# Mutating a nanobody against a ubiquitin-like domain

The target was a ubiquitin-like domain-containing protein from Nepetoideae, and the binder was a nanobody (VHH) of 125 residues. All structures and binding outcomes here were computed, and none was measured.

Target sequence: MEGRATTSGKSRLDQPLQHKTVVAIKSQDGDTAYYRVEREKKIGVLLSIYCKGRNIKKSDVTFIHDGVRIQPTKTFIQLGIKDGDEIDAMVHQNGGGYLC

Starting design: QVQLVESGGGSVQAGGSLRLSCAASGNTGSLTARGWFRQGPGKEREGVASINFTYDIEYYTDSVKGRFTISQDNAKNTIYLQMNSLKPEDTAMYFCAGSNGSGWGTLKRGNWTYWGRGTQVTVSS

The predicted pose of the binder on its target:
């Protein structure tokens, strides 16, 4: 999955796109989304995209990696997120909402 | 308006590879995302992969993760889907889609505005 090769029919597992990583965001209901993203990007960008795609307010969701609440201003590198890691998305009720 | 035209479909043996192309024309500057959907026999259309142009973030559904790769060539207004390690269950009509809205962070078909006519991919065992 790493690298965007235009060559036909071959594996690209060791392609030079090593500055990107694949991360999963897993909701409470078991829905899992996979993203490939530059490791130097701030994670808040991805979290915002996840929320927009599900019509969830960021204030209604807590994101957790390795049991620790994610600070959105950190990069994937600073958080120590490795290829294939999972982020838990915990939607909470806030002022009369309901779980999605 | 945006027009999307898919190409590159065909028949292949299980384990093989194909590369789909989707050329865009018209008001392509309005697109914030482009992606691929597929519809197999007797199944509902499902999202496969997408790319967000603003942040360069790729999104993949679980069933194709690690096997399919979306890419783009901006000079040609074209996106690609490289499909490796193909399985018979990948047999479907593949559709290119474009979005100019805020819902492109998922592969839900209702958030996509423009659609191609599709290209058939058949994977035989």
């Amino acid at each position: 999955m790493e690298g965007r090769a235009t060559t036909s029919g071959k594996s690209r597992l060791d392609q030079p796109l090593q500055h990107k990583t694949v991360v999963a965001i897993k909701s409470q209901d078991g829905d899992t989304a996979y993203y490939r993203v530059e490791r130097e990007k701030k994670i808040g960008v991805l979290l915002s995209i996840y929320c927009k795609g599900r019509n969830i307010k960021k204030s209604d969701v807590t994101f957790i990696h390795d049991g620790v609440r994610i600070q959105p201003t950190k990069t994937f590198i600073q958080l120590g997120i490795k290829d294939g890691d999972e982020i838990d998305a915990m939607v909470h009720q806030n002022g009369g909402g309901y779980l999605c | 308006q945006v027009q999307l035209v898919e190409s590159g479909g065909g028949s292949v043996q299980a384990g093989g590879s194909l590369r789909l192309s989707c050329a865009a024309s018209g008001n392509t500057g309005s697109l914030t995302a482009r992606g691929w959907f597929r519809q197999g026999p007797g199944k509902e259309r499902e999202g496969v992969a997408s790319i967000n142009f603003t942040y360069d973030i790729e999104y993949y559904t679980d069933s194709v993760k690690g096997r399919f790769t979306i890419s783009q060539d901006n000079a040609k207004n074209t996106i690609y889907l490289q499909m490796n390690s193909l399985k018979p269950e990948d047999t479907a009509m593949y559709f290119c889609a474009g979005s100019n809205g805020s819902g492109w962070g998922t592969l839900k078909r209702g958030n996509w505005t423009y659609w191609g006519r599709g290209t058939q991919v058949t994977v035989s065992s």

Residues were numbered sequentially along each chain, without an antibody numbering scheme.

In the starting model, the nanobody's CDR2 and adjoining framework lay along a target strand, with binder Glu58 and Tyr60 making backbone hydrogen bonds to target Arg36 and Tyr34, respectively. Binder Asp56 and Glu58 formed salt bridges, while binder Asp62 and Lys65 rested against target Tyr34. Binder Ile57 reached between this strand and a neighbouring target helix, which binder Tyr55 and CDR3 also touched. Each variant was built on, and compared with, the best design so far, called the incumbent.

## 1. G105L

Binder Gly105, in CDR3, made a backbone hydrogen bond to target Tyr35. With G105L, predicted binding improved, and the variant became the incumbent.

The pose shifted, and the leucine lay against Ile49 on the target helix. The added nonpolar contact probably outweighed the lost hydrogen bond.

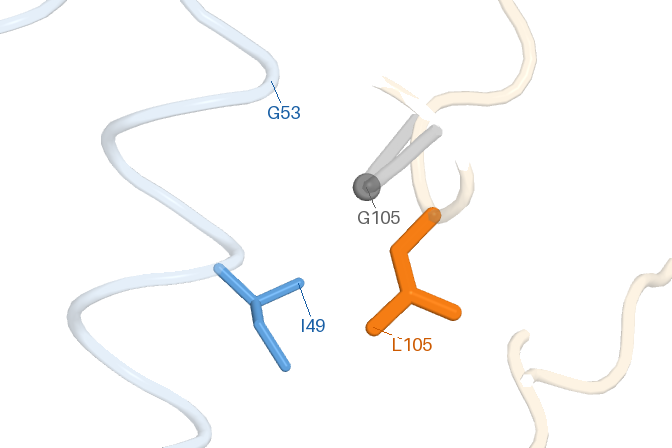
G105L beside target Ile49 and Gly53, with the old residue in gray, the new one in orange and target residues in blue. Each close-up shows one of several predicted models, with close polar atoms joined by dashes; only those that persist from model to model count as bonds in the text.

## 2. K108Y

Binder Lys108, in CDR3, only grazed target Gly53. The K108Y mutant was expected to bind less avidly than the incumbent and was set aside.

The tyrosine found no lasting contact with the target. Losing so marginal a contact did not clearly explain the decline.

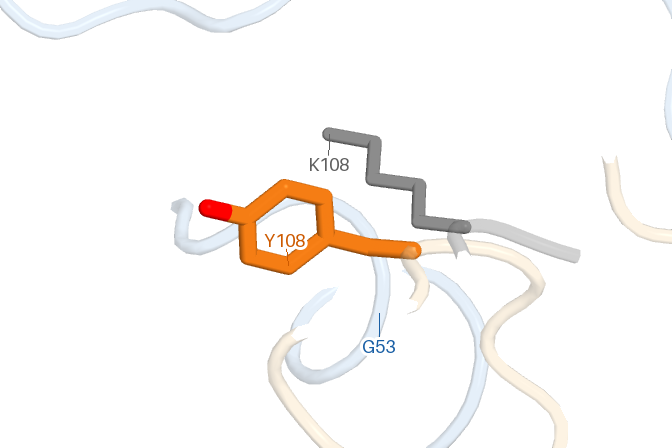
K108Y near target Gly53.

## 3. Y59L

Binder Tyr59, in CDR2, rested on Ala33 and Tyr35 of the target strand. Carrying Y59L, the modelled complex appeared more stable than the incumbent, so the mutation was kept alongside G105L.

Leucine touched the same target residues. Its smaller, branched side chain may have fitted this nonpolar patch more comfortably than a rigid ring.

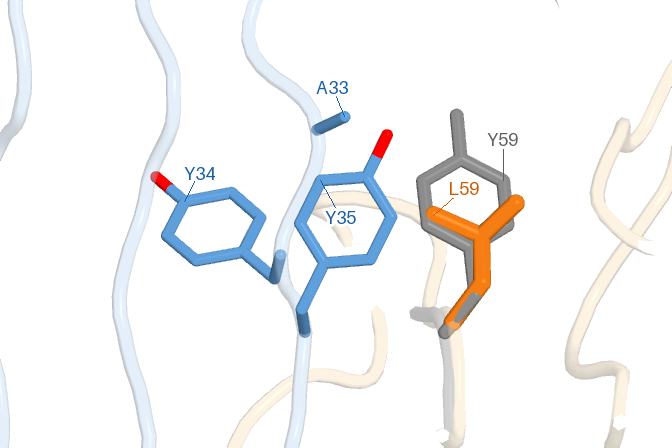
Y59L with target Ala33, Tyr34 and Tyr35.

## 4. N111D

Binder Asn111, in CDR3, had no persistent contact with the target. When N111D was introduced into the incumbent, predicted binding held about steady, and the mutation was not retained.

The aspartate was likewise unengaged, so its negative charge presumably had little to act on.

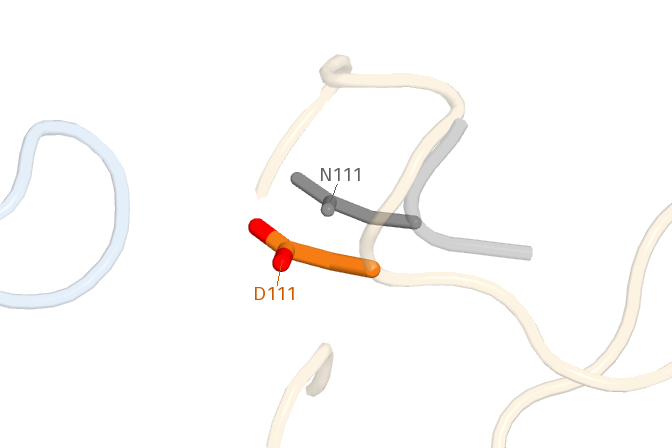
N111D, with no target residue near enough to be drawn.

## 5. Y55T

Binder Tyr55, in CDR2, lay against target Val45 and Ile49 and made a backbone hydrogen bond to target Lys41. The modelled interface after Y55T was plausibly as stable as before, and the incumbent stayed.

Threonine kept the hydrogen bond and the Val45 contact but no longer reached Ile49. A new backbone hydrogen bond from binder Asp56 to target Lys20 may have offset that loss.

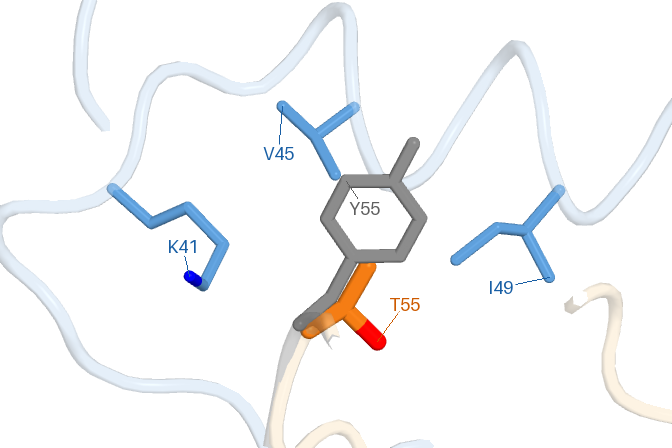
Y55T with target Lys41, Val45 and Ile49, the old binder superimposed on the new pose.

## 6. E58I

Binder Glu58 formed salt bridges with target Lys20 and Arg36, and also lay along Arg36 and paired with its backbone. With E58I, predicted binding suffered badly, and the variant was dropped.

It could not be placed reliably on the target. Isoleucine has no charge to offer these basic residues, so the mutation probably removed an electrostatic anchor.

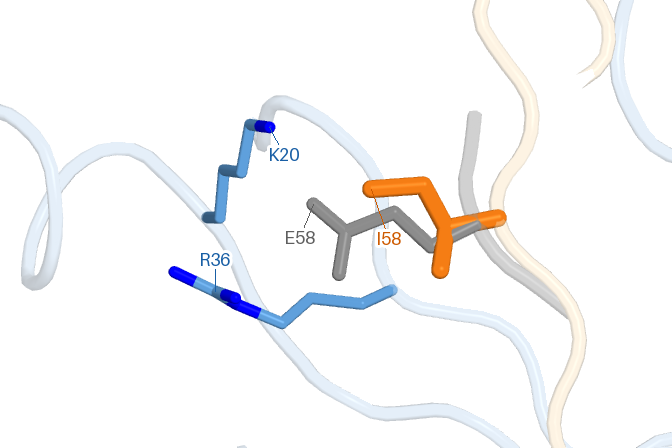
E58I with target Lys20 and Arg36, the variant superimposed on the earlier design's pose.

## 7. L105F

Binder Leu105 sat against target Ile49. The L105F mutant was predicted to bind less avidly than the incumbent, so leucine stayed.

Phenylalanine kept that contact and also reached target Lys52, while binder Trp104 lost its own contact with Lys52. The larger ring may have gained ground at its neighbour's expense.

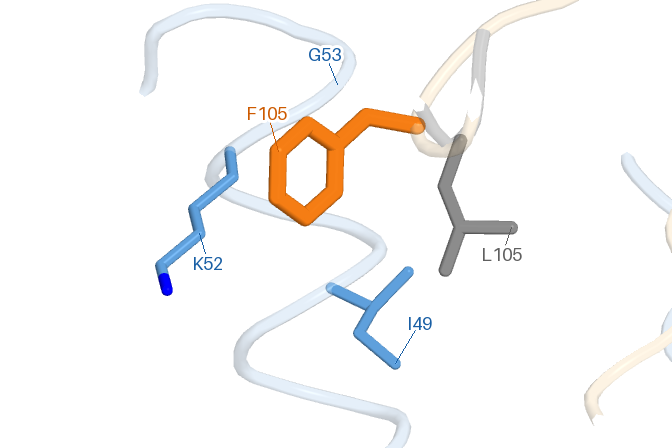
L105F with target Ile49, Lys52 and Gly53.

## 8. L59F

Binder Leu59 spanned target Ala33 and Tyr35. Carrying L59F, the predicted complex appeared far less stable than the incumbent, and the mutation was discarded.

Phenylalanine touched Tyr35 but missed Ala33, suggesting a poorer fit. The original tyrosine had reached Ala33, however, so an aromatic ring alone did not explain the size of the drop.

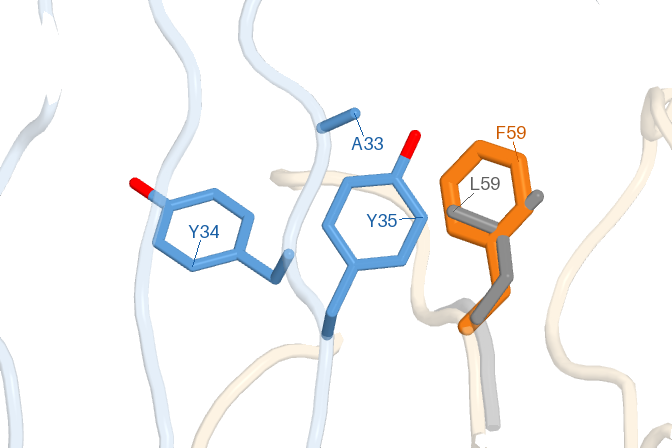
L59F with target Ala33, Tyr34 and Tyr35.

## 9. W104S

In the incumbent, binder Trp104 of CDR3 leaned on target Lys52. When W104S was introduced, computed binding declined sharply, and tryptophan was retained.

Serine made no lasting contact, and the nanobody shifted. Binder Leu105 picked up target Lys52, but binder Tyr55 and Ile57 lost target Val45 and Leu46, respectively. The broad indole had probably braced the nanobody against the helix, helping to seat CDR2 as well.

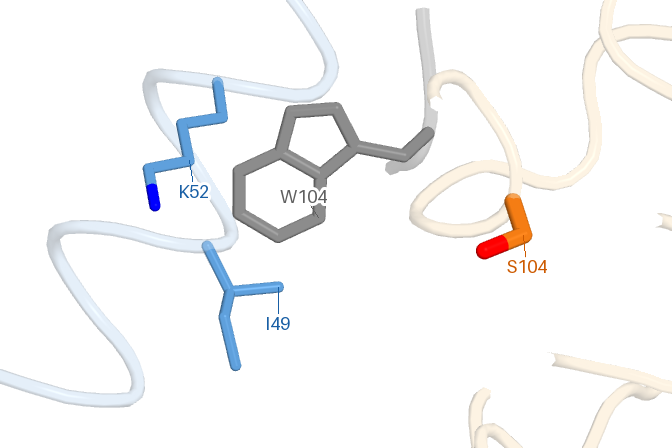
W104S with target Ile49 and Lys52.

## 10. E58Q, L105M and T106K

Binder Glu58 paired with the charges of target Lys20 and Arg36, binder Leu105 touched target Ile49, and binder Thr106 brushed target Gly53. The interface after E58Q, L105M and T106K was predicted to be far less stable, and none was kept.

Glutamine still hydrogen-bonded to Arg36 but formed no salt bridges. Methionine held Ile49, the new lysine settled on Gly53, and binder Tyr55 lost its hydrogen bond to target Lys41. The missing negative charge was a likely contributor, though the mutations' effects could not be separated.

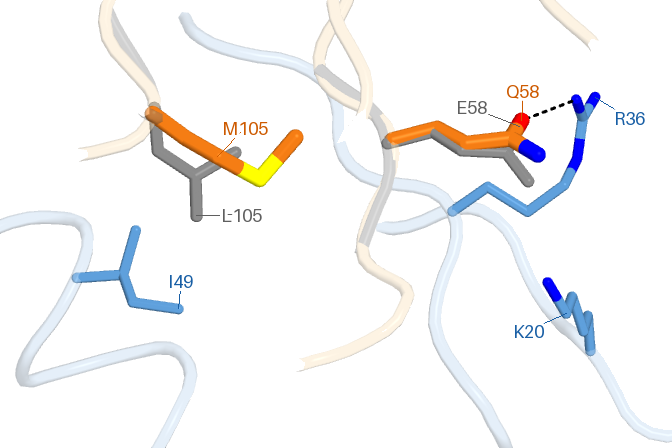
E58Q and L105M with target Lys20, Arg36 and Ile49.

## 11. T106Y

Binder Thr106, in CDR3, made only glancing contact with target Gly53. With T106Y, predicted binding suffered, and the incumbent stood.

Tyrosine lay more fully against target Gly53 and reached target Arg54. The added contact did not account for the poorer result.

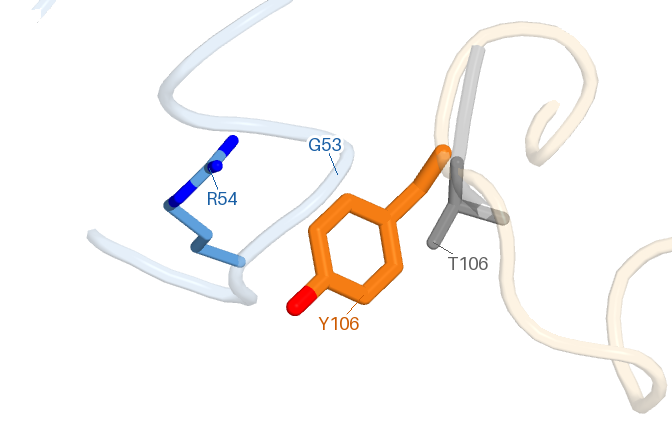
T106Y with target Gly53 and Arg54.

## 12. D56Y, I57T and E58D

Binder Asp56 formed a salt bridge with target Lys20, close to the like charge of target Glu38. Binder Ile57 nestled among target Tyr35, Val37, Lys41 and Leu46, and binder Glu58 bridged target Lys20 and Arg36. The mutant with D56Y, I57T and E58D was expected to bind far less avidly than the incumbent and was dropped.

No dependable pose emerged. Removing a charge, making a nonpolar contact polar and shortening an acidic side chain could each have contributed.

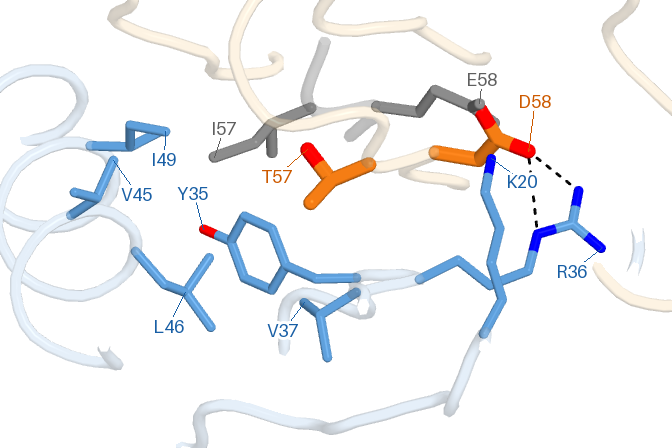
I57T and E58D with target residues including Lys20, Tyr35, Arg36, Val37 and Leu46.

## 13. L59V

Binder Leu59 covered target Ala33 and Tyr35. Carrying L59V, the modelled complex appeared less stable than the incumbent, so leucine remained.

Valine kept Tyr35 but lost Ala33. Although also branched and nonpolar, it was probably too short to span the patch.

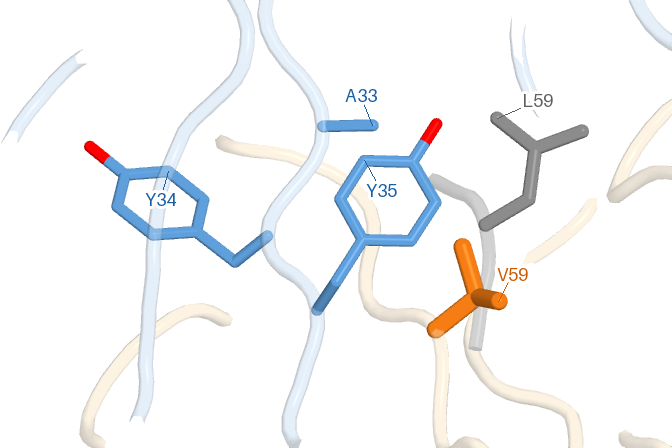
L59V with target Ala33, Tyr34 and Tyr35.

## 14. N52H, Y55H and G103L

Binder Asn52 in CDR2 and Gly103 in CDR3 had no regular target partners. Binder Tyr55 touched target Val45 and Ile49, and its backbone bonded to target Lys41. When N52H, Y55H and G103L were introduced, predicted binding improved, and this variant became the incumbent.

Binder His52 reached target Ile49, while binder His55 kept the helix contacts but lost the Lys41 bond. Binder Leu103 skimmed target Gly53, and binder Asp56 gained a backbone hydrogen bond to target Lys20. Fuller coverage of the helix may have helped, but no single mutation could be credited.

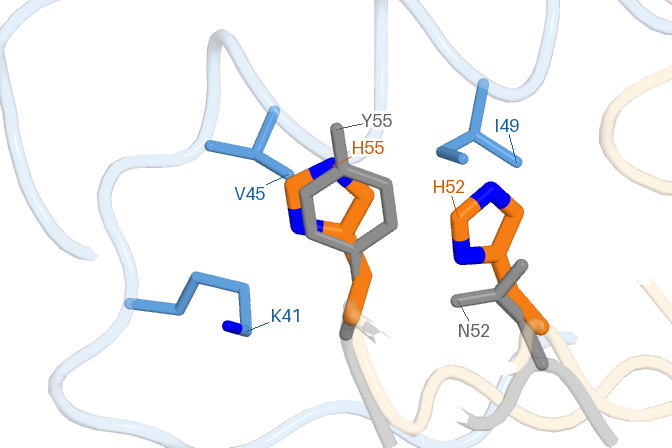
Y55H and N52H with target Lys41, Val45 and Ile49.

## 15. I57Q, S102G and L105M

Binder Ile57 contacted target Val37, Lys41 and Leu46, binder Ser102 grazed target Lys52, and binder Leu105 now lay against target Tyr35 and Ile49. The computed interface after I57Q, S102G and L105M was plausibly far less stable, and the incumbent was unchanged.

The variant had no trustworthy placement. A polar glutamine in a largely nonpolar site was one possible cause, and glycine may have loosened CDR3, but neither effect was isolated from the other or from the methionine.

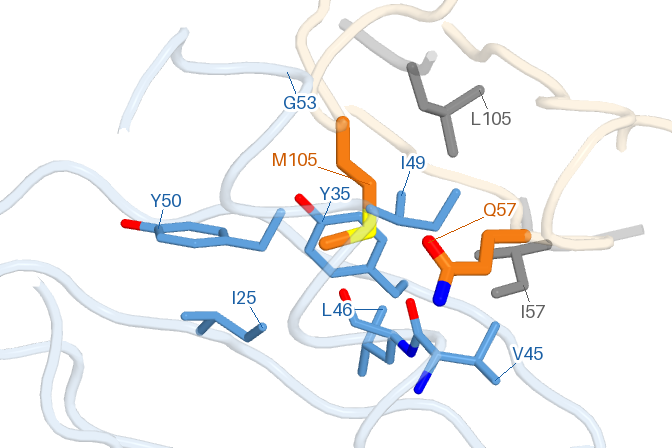
I57Q and L105M with target residues including Tyr35, Leu46 and Ile49, the variant superimposed on the earlier design's pose.

## 16. L59W

Binder Leu59 still rested on target Ala33 and Tyr35. With L59W, predicted binding suffered greatly, and the mutation was rejected.

The new tryptophan touched only Tyr35, and binder Trp104 lost contact with target Lys52. The indole was probably too bulky for this site, disturbing CDR3 too.

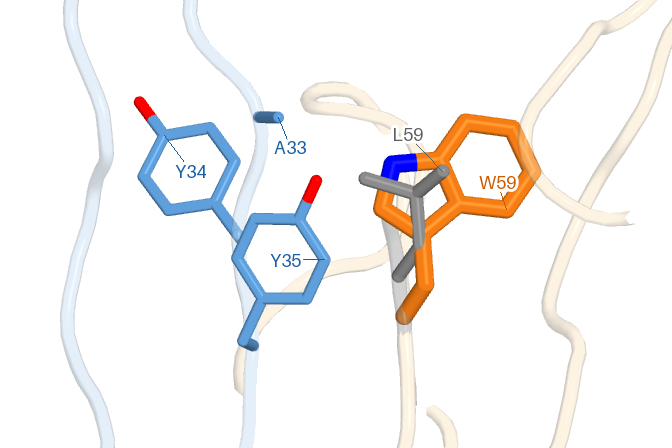
L59W with target Ala33, Tyr34 and Tyr35.

## 17. E58L, L103T and W104F

Binder Glu58 held target Lys20 and Arg36, binder Leu103 lightly touched target Gly53, and binder Trp104 covered target Ser48, Ile49 and Lys52. The mutant with E58L, L103T and W104F was predicted to bind far less avidly than the incumbent and was not carried forward.

Its position on the target was uncertain. Losing the glutamate fitted the earlier result for E58I, although reduced coverage of the helix might also have mattered.

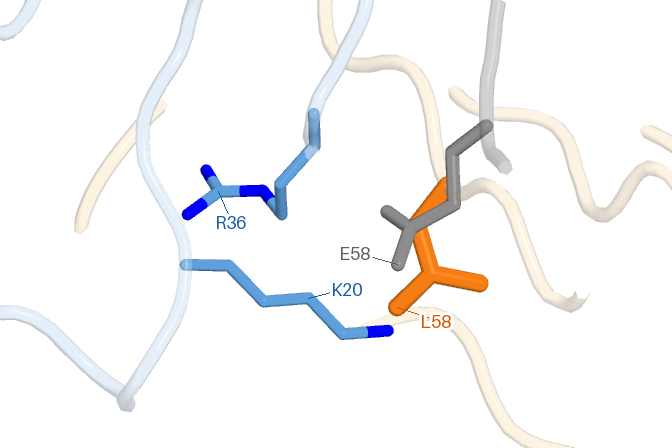
E58L with target Lys20 and Arg36.

## 18. L105R

Binder Leu105 made nonpolar contact with target Tyr35 and Ile49. Carrying L105R, the modelled complex appeared far less stable than the incumbent, and leucine was kept.

Arginine left those residues to lie against target Gly53 and hydrogen-bond to its backbone, while binder Trp104 lost target Lys52. The new polar bond apparently could not replace the hydrophobic packing.

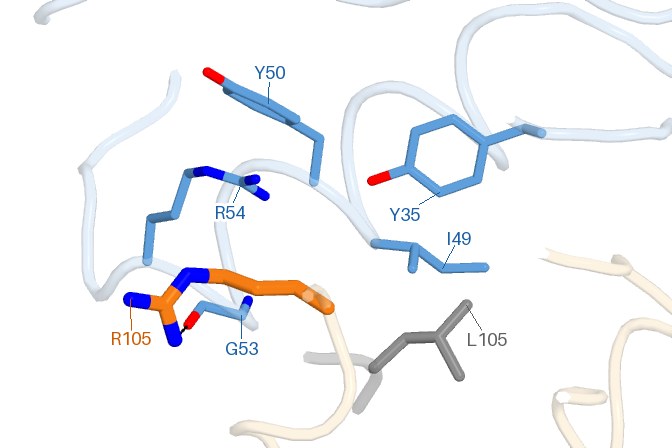
L105R with target Tyr35, Ile49, Tyr50, Gly53 and Arg54.

## 19. E58Y

Binder Glu58 combined salt bridges to target Lys20 and Arg36 with a backbone bond to Arg36. When E58Y was introduced, predicted binding declined steeply, and the incumbent stood.

Tyrosine kept the backbone bond and packing at Arg36, but the salt bridges disappeared and the pose moved. Binder Asp56 lost its backbone bond to target Lys20, and binder Leu105 left target Ile49. Backbone pairing without the charge seemed insufficient to hold the nanobody in place.

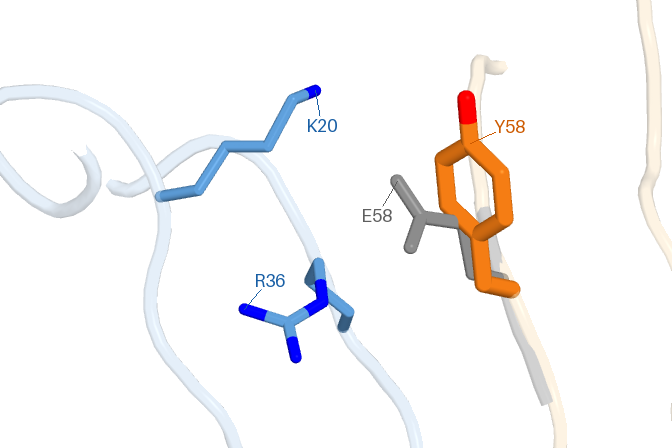
E58Y with target Lys20 and Arg36.

## The final design

The best design was variant 14, which carried N52H, Y55H, Y59L, G103L and G105L. It was predicted to bind far better than the starting design, and its interface was modelled with confidence.

Final sequence: QVQLVESGGGSVQAGGSLRLSCAASGNTGSLTARGWFRQGPGKEREGVASIHFTHDIELYTDSVKGRFTISQDNAKNTIYLQMNSLKPEDTAMYFCAGSNGSLWLTLKRGNWTYWGRGTQVTVSS

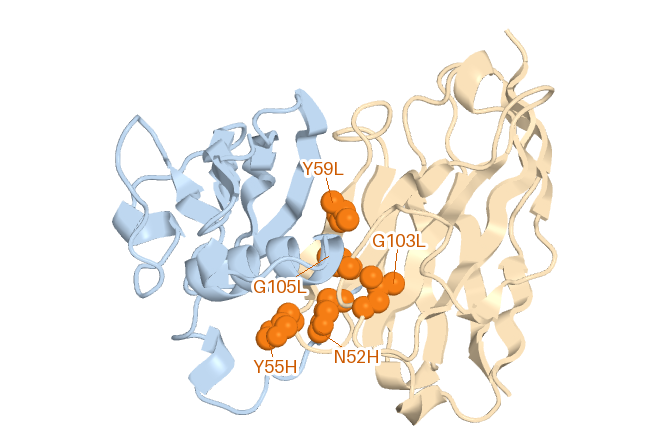
The final complex, with the target in pale blue, the binder in pale orange and side chains that differ from the start as orange spheres.

## What this target wants from a binder

Along the target strand, the predictions favored glutamate at binder position 58, facing target Lys20 and Arg36. Every variant that replaced it fared far worse, although glutamine and aspartate were tried only alongside other mutations. At binder position 59, leucine suited target Ala33 and Tyr35 better than valine or the aromatic residues tried. Binder Tyr60, Asp62 and Lys65 engaged target Tyr34 but were never varied.

Toward the helix, the predictions favored hydrophobic side chains: a large one, tryptophan, at binder position 104 over target Ser48, Ile49 and Lys52, and leucine at binder position 105 against target Tyr35 and Ile49. Support for the binder's acidic Asp56, nonpolar Ile57, and His52, His55 and Leu103 came only from combined mutations.

The predictions argued against neutralizing binder position 58, trading leucine 59 for a shorter or bulkier side chain, reducing position 104 to serine, or placing phenylalanine or arginine at 105. They also disfavored tyrosine at binder positions 106 and 108, on the edge of the interface, even where it added contact.